Substitutions in an antibody against a bacterial cupin

A protein surface that mixes acidic and basic side chains with exposed strand backbone poses an awkward problem: a binder must displace water from those groups and offer suitable partners in return. The site on this target, a bacterial Cupin 2 conserved barrel domain-containing protein, was such a surface. All structures and binding outcomes here were computed, not measured.

Target sequence: MAIIRIYTGPDGKSHFQDVEPKLEPRGDQSESAELIPGSGIVIRRFEPKRTNPWHHAPGRYAVFTLSGAVDIEIGDGTVRRLGSGDILIAEDLTGQGHATREVGPESRVSIFVPLP

Starting antibody Fv: VH: QITLKESGPTLVKPTQTLTLTCSFSGFSLTDGNVGVGWIRQPPGKALEWLALIRGDDITNHTTSLKTRLTISKDTSKNQVVLTMTNMDPVDTATYYCARSKREGSAGPWDYGIWGQGTTVTVSS VL: ELVLTQPPSVSAAPGQKVTISCSGSSSNTGFLGVSWYQQLPGTAPKLLIYDDDDRASGIPDRFSGSKSGTSATLGITGLQTGDEADYYCGTRPAGTRNYVFGGGTELTVL

Structure prediction before any mutation:
């Protein structure tokens, strides 16, 4: 499982950051991080090889990929893959943004959660 | 019709710098989904990818040779130039340039159109 | 760093089918799309297949590509003596900006 944040740097370009959740013991043989409020969920399914041209995030989102995978390119040509079990925190709200391509052969299914 | 042709020295001494030029026609190197790459092939051995320059000036180099390689373009001449420093006899190979393309950003690159190659021998 | 492994050689009789495999050596073996190249003796490589299963312009449908998990396969049916060549897979490994070729496969038509 990877948690990857994408954000706009001072150069006007998107950058990737690996994120580690701060998990605390709950006393019931589990651990949890702090609540992150979200306004709901949207389930999306994407066709293999579908592309989304350069765009920035329209708002802050958490994206949870359940199946399939997506490749994300940022302005320096770096590409990261998010597959099943990976989480994207989309915060590149300005600038050049990023582009995506669905990997395939299976359709990607992801849950999109708007964040405050 | 798209064509590419490699030019440069065929013999280089060890430690010298190799400069190869790819002259192309039939396409513009201005779009981020089009590029020109360099691939070499030592005699009797496998293809080895070296570098790519994209129309939007983003460059990539094979990790093992990154400090030795520079790739650039000259749009006024429709040329891409590869420079490789500190040549060694193991760098003896046929060097190809090829037009690379992808359907869209984040997409995979392919090398669909190749030059004929130029053979470079590194010998004392 | 990803290494693409191909069998060093394969052979089959004219009219038969052959498959050539291409597999990644690392845990980061997701591919950004696999291409296949034919290199006839003394010539530059020629693109056969791109994006896993799309044929390049002018390539007959007896050449096919597929990908499953960490592995890709080139299929050639109706083998002809003119198919004797070296065959390479190529891809950009996930999480990298680099391209990589496989070690190549020498096809002999007996």

The prefixes H: and L: mark the antibody's heavy and light chains, and target residues have no prefix. Numbering is sequential along each chain.

In the starting model, H:Arg54 and H:Arg102 formed salt bridges with Glu73, and three CDR-L2 aspartates gathered around Lys49. CDR-H3 lay against Trp54, Thr100 and Arg101, while CDR-L3 followed the stretch from Asp76 to Arg81. Each variant was built from, and compared with, the best design so far, called the working design.

When H:alanine 106 was changed to histidine and L:phenylalanine 31 to aspartate, predicted recognition of the target deteriorated sharply. H:Ala106 in CDR-H3 had nestled against Thr100 and Arg101, its backbone hydrogen-bonded to Glu73, while L:Phe31 in CDR-L1 had made a backbone hydrogen bond to Arg81. The variant could not be placed reliably. Histidine may have been too bulky, though either substitution could have been responsible.

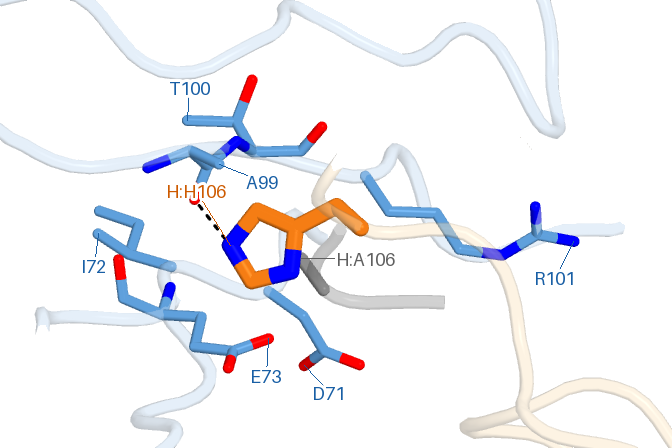
H:alanine 106 to histidine near Glu73, Thr100 and Arg101, with the old side chain gray, the new one orange and target residues blue. These views use one predicted model apiece and draw its polar contacts as dashes; a bond that most other predictions lack is treated as absent in the text.

Changing H:glutamate 103 to isoleucine and H:glycine 107 to aspartate greatly reduced modelled engagement. Within CDR-H3, H:Glu103 had lacked a steady contact and H:Gly107 had only grazed Arg101. No dependable pose emerged, and those sparse contacts do not explain the loss, although the loop may have needed glycine's flexibility.

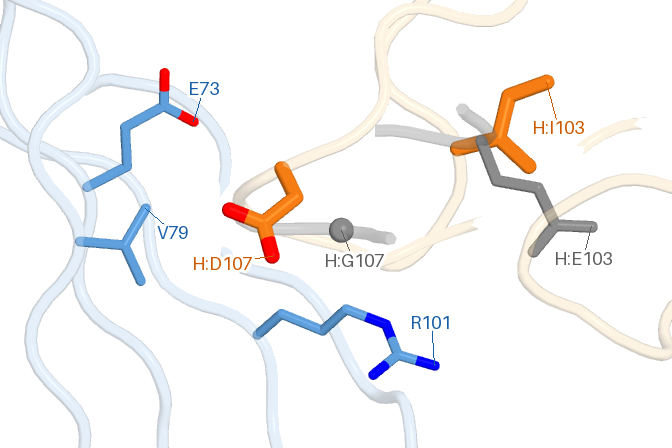
H:glycine 107 to aspartate and H:glutamate 103 to isoleucine, with Glu73, Val79 and Arg101.

In the variant taking H:asparagine 60 to histidine and L:arginine 92 to valine, predicted recognition was better. H:His60 in CDR-H2 brushed Gly77, where asparagine had made no lasting contact, and L:Val92 in CDR-L3 gave up the arginine's packing against Val79. These contacts offer no clear reason for the gain. Both substitutions entered the working design.

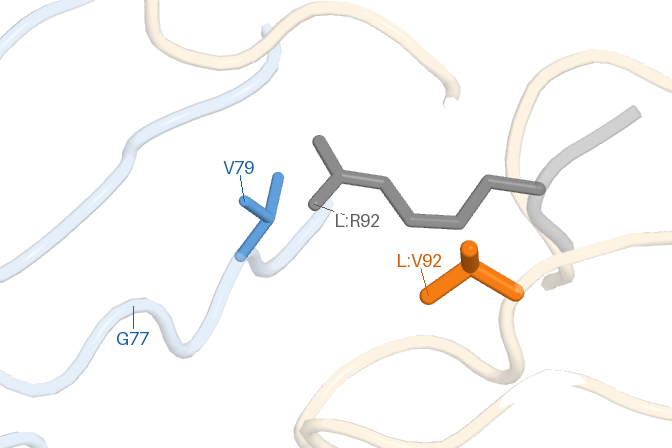
L:arginine 92 to valine, with Gly77 and Val79.

Once H:arginine 54 was changed to asparagine and L:leucine 32 to tryptophan, computed recognition fell steeply. The CDR-H2 arginine had paired with Glu73, and the CDR-L1 leucine had rested on Val79. With no trustworthy pose to inspect, both a lost charge pair and an oversized ring were plausible causes.

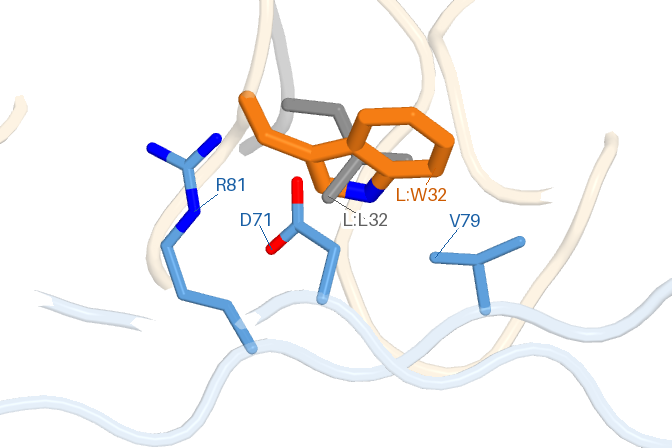
L:leucine 32 to tryptophan, overlaid on the earlier design's pose beside Asp71, Val79 and Arg81.

The predicted effect of changing H:alanine 106 to proline and H:tyrosine 111 to phenylalanine was a large drop in engagement. H:Tyr111 had no steady target partner, whereas H:Ala106 had touched Asp71, Thr100 and Arg101 and bonded to Glu73 through its backbone. Proline lacks an amide hydrogen and may have broken that bond, but the pose was too uncertain to tell.

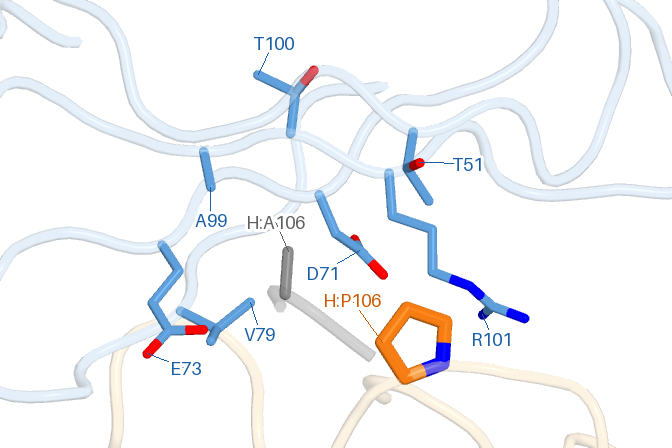
H:alanine 106 to proline, overlaid on the earlier design's pose near Asp71, Glu73, Thr100 and Arg101.

In the L:valine 92 to methionine variant, predicted recognition was essentially unchanged. Neither side chain held a contact with the target, which suggests some latitude at this position. Valine stayed.

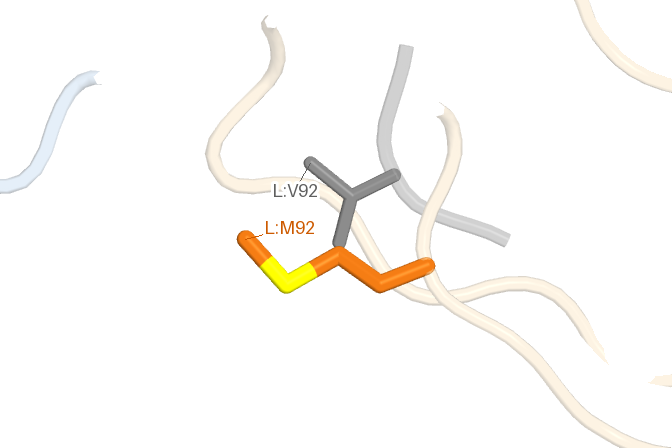
L:valine 92 to methionine, with no target residue near enough to show.

When H:aspartate 56 was changed to threonine, H:alanine 106 to proline and H:proline 108 to aspartate, modelled recognition deteriorated severely. H:Asp56 in CDR-H2 had made no steady contact, but the other two had both bordered Arg101, H:Pro108 only lightly. Disruption of CDR-H3 seemed the likelier cause, though no reliable pose was found.

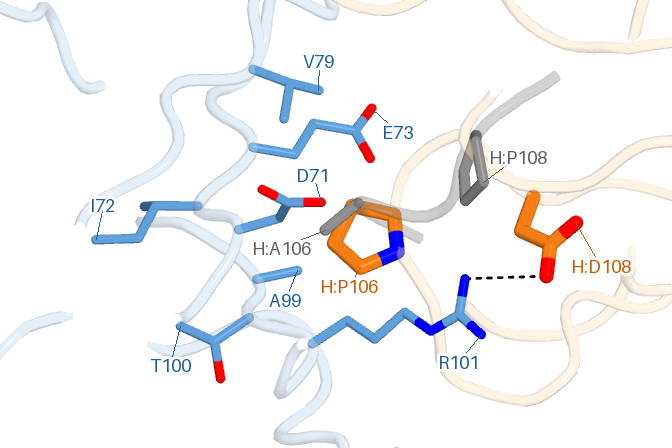
H:alanine 106 to proline and H:proline 108 to aspartate, near Asp71, Glu73 and Arg101.

Changing H:serine 105 to proline, L:alanine 94 to serine and L:threonine 96 to serine greatly improved predicted engagement. In CDR-H3, proline traded serine's hydrogen bond to Trp54 for packing against Trp54 and Ala99, a nonpolar patch suited to its ring. In CDR-L3, glancing contacts gave way to hydrogen bonds, from L:Ser94 to the Arg81 backbone and between the backbones of L:Ser96 and Val79. None could be credited alone, and all three were carried forward.

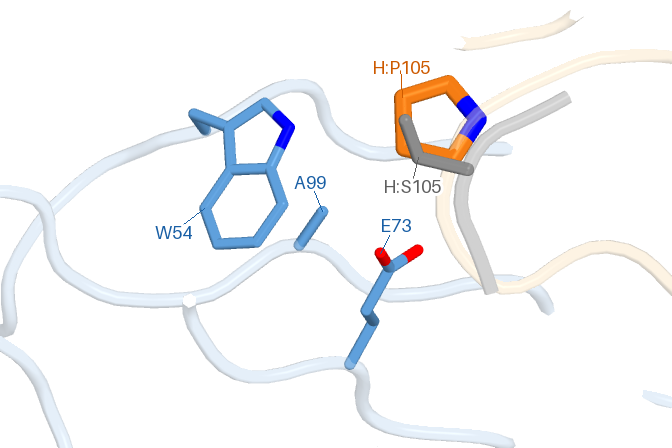
H:serine 105 to proline, with Trp54, Glu73 and Ala99.

In the variant taking H:alanine 106 to proline and L:serine 94 to aspartate, computed recognition was poorer. Proline touched more of the target, but exchanged the backbone hydrogen bond to Glu73 for one to Arg101. L:Asp94 kept the bond to Arg81 and added a salt bridge with Arg80. Elsewhere, H:Arg102 lost Glu73 and sat near the like-charged Arg101, and L:Asp51 lost Lys49. These losses apparently outweighed the local gains.

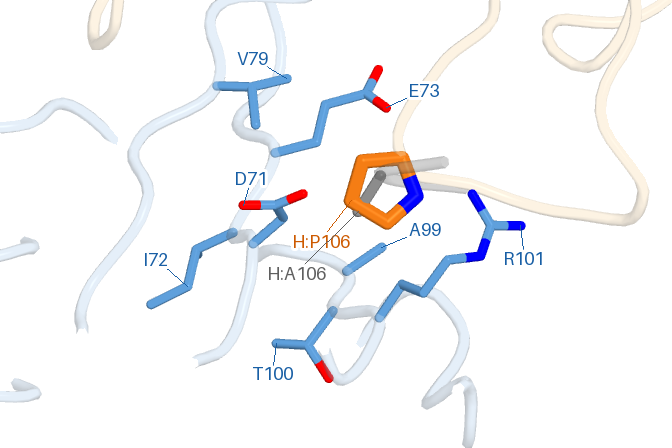
H:alanine 106 to proline, among Asp71, Ile72, Glu73, Val79 and Arg101.

When L:serine 96 was changed to lysine, predicted recognition improved. Serine's backbone hydrogen bond with Val79 disappeared, and lysine only skimmed Thr78 and Val79. The contacts do not account for the gain, but they suggest that this bond was dispensable. Lysine joined the working design.

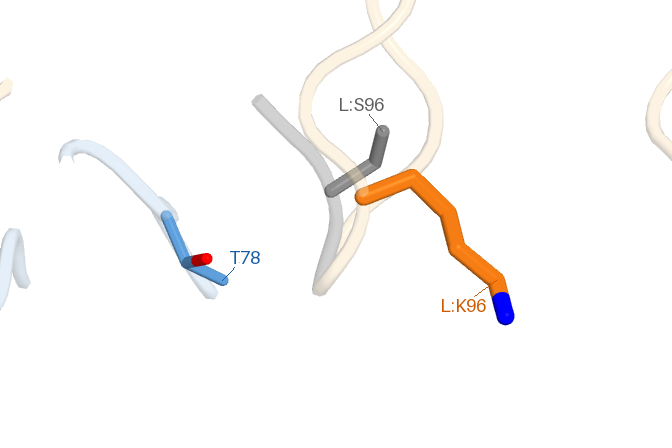
L:serine 96 to lysine, beside Thr78.

Changing H:alanine 106 to proline, H:proline 108 to aspartate and L:arginine 97 to histidine left modelled engagement far below that of the working design. The backbone bond to Glu73 vanished again, and H:Asp108 replaced packing on Arg101 with a close approach to the negatively charged Asp71. In CDR-L3, arginine had spanned Asp76 to Thr78 and bonded to the Asp76 backbone, whereas the shorter histidine touched and bonded to Thr78 alone.

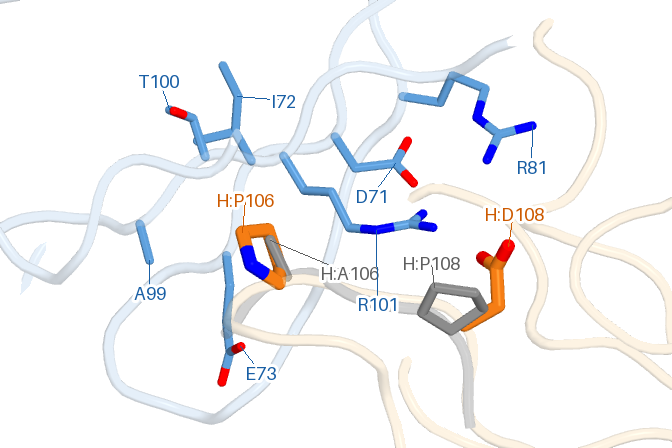
H:alanine 106 to proline and H:proline 108 to aspartate, with Asp71, Glu73, Arg81 and Arg101.

In the variant with only H:proline 108 to aspartate, predicted recognition was far poorer. Proline had leaned on Arg101, and its replacement gave no credible pose. This substitution was therefore damaging by itself, perhaps through repulsion from Asp71 or a loss of loop rigidity.

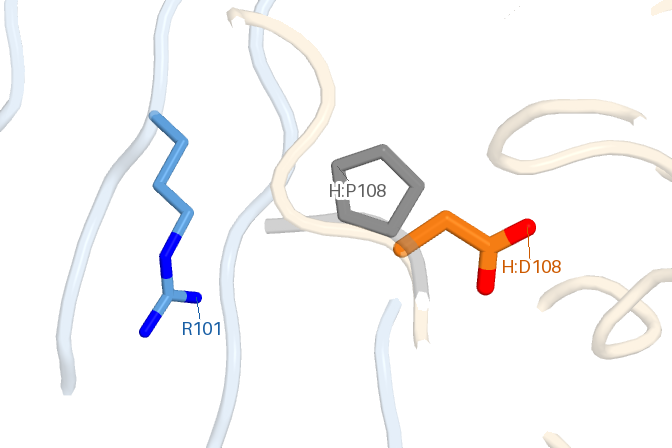
H:proline 108 to aspartate, beside Arg101.

When H:proline 105 was returned to serine, with H:alanine 106 to proline and L:serine 94 to aspartate, computed recognition declined. H:Ser105 hydrogen-bonded to Trp54 and Glu73 but lacked the Ala99 contact, and L:Asp94 again paired with Arg80. H:Pro106, however, had no backbone bond to Glu73, and L:Asp53 and L:Asp54 both lost Lys49. The new polar contacts seemingly did not repay the loss of established ones.

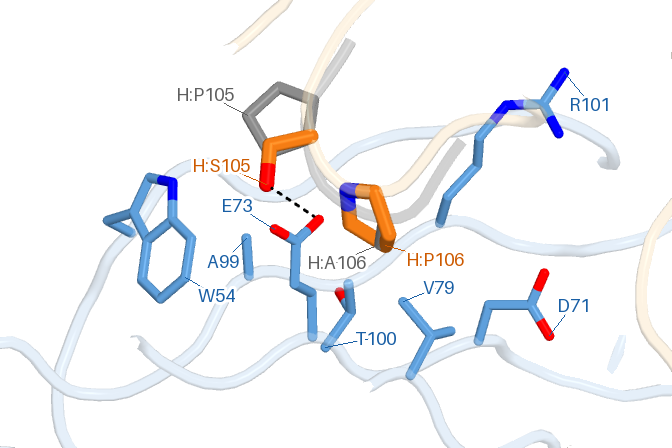
H:alanine 106 to proline and H:proline 105 to serine, near Trp54, Glu73, Ala99 and Arg101.

Changing L:threonine 29 to aspartate left predicted engagement comparable to that of the working design. This CDR-L1 position exchanged packing against Arg81 for a salt bridge with Arg80, perhaps an even trade once the cost of stripping water from the charges was paid. Threonine was retained.

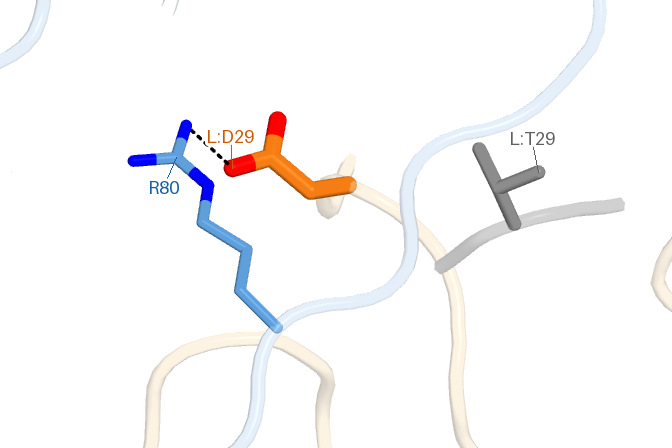
L:threonine 29 to aspartate beside Arg80, with the earlier binder overlaid on the new pose.

The best design overall carried H:His60, H:Pro105, L:Val92, L:Ser94 and L:Lys96. It was predicted to be far better than the starting antibody, and its interface was modelled with confidence.

Final sequence: VH: QITLKESGPTLVKPTQTLTLTCSFSGFSLTDGNVGVGWIRQPPGKALEWLALIRGDDITHHTTSLKTRLTISKDTSKNQVVLTMTNMDPVDTATYYCARSKREGPAGPWDYGIWGQGTTVTVSS VL: ELVLTQPPSVSAAPGQKVTISCSGSSSNTGFLGVSWYQQLPGTAPKLLIYDDDDRASGIPDRFSGSKSGTSATLGITGLQTGDEADYYCGTVPSGKRNYVFGGGTELTVL

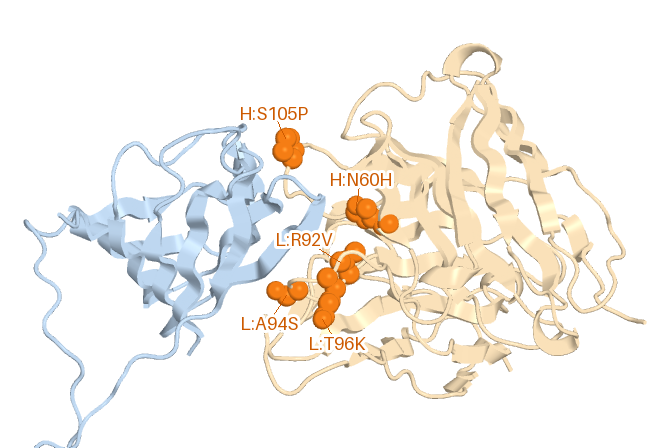
The final complex, with the target pale blue, the binder pale orange and side chains that differ from the start as orange spheres.

For this target, the predictions favored a binder with complementary charges: H:Arg54 and H:Arg102 at Glu73, L:Asp51, L:Asp53 and L:Asp54 at Lys49, and L:Asp51 and H:Glu103 at Arg101. They favored compact nonpolar residues in CDR-H3, with H:Pro105 against Trp54 and Ala99, H:Ala106 offering its backbone to Glu73, and H:Pro108 against Arg101. Along Asp76 to Arg81, the preferred design combined packing by H:Ile58, L:Thr29 and L:Leu32 with hydrogen bonds to target backbone from L:Ser94, L:Gly95 and L:Arg97. Lysine was favored over serine at L:96 despite its slight contact.

The predictions argued most directly against aspartate at H:108. Every variant that replaced H:Ala106 also fared worse, though always alongside other substitutions, and extra contacts brought no predicted benefit when the existing salt bridges to Glu73 or Lys49 were lost with them.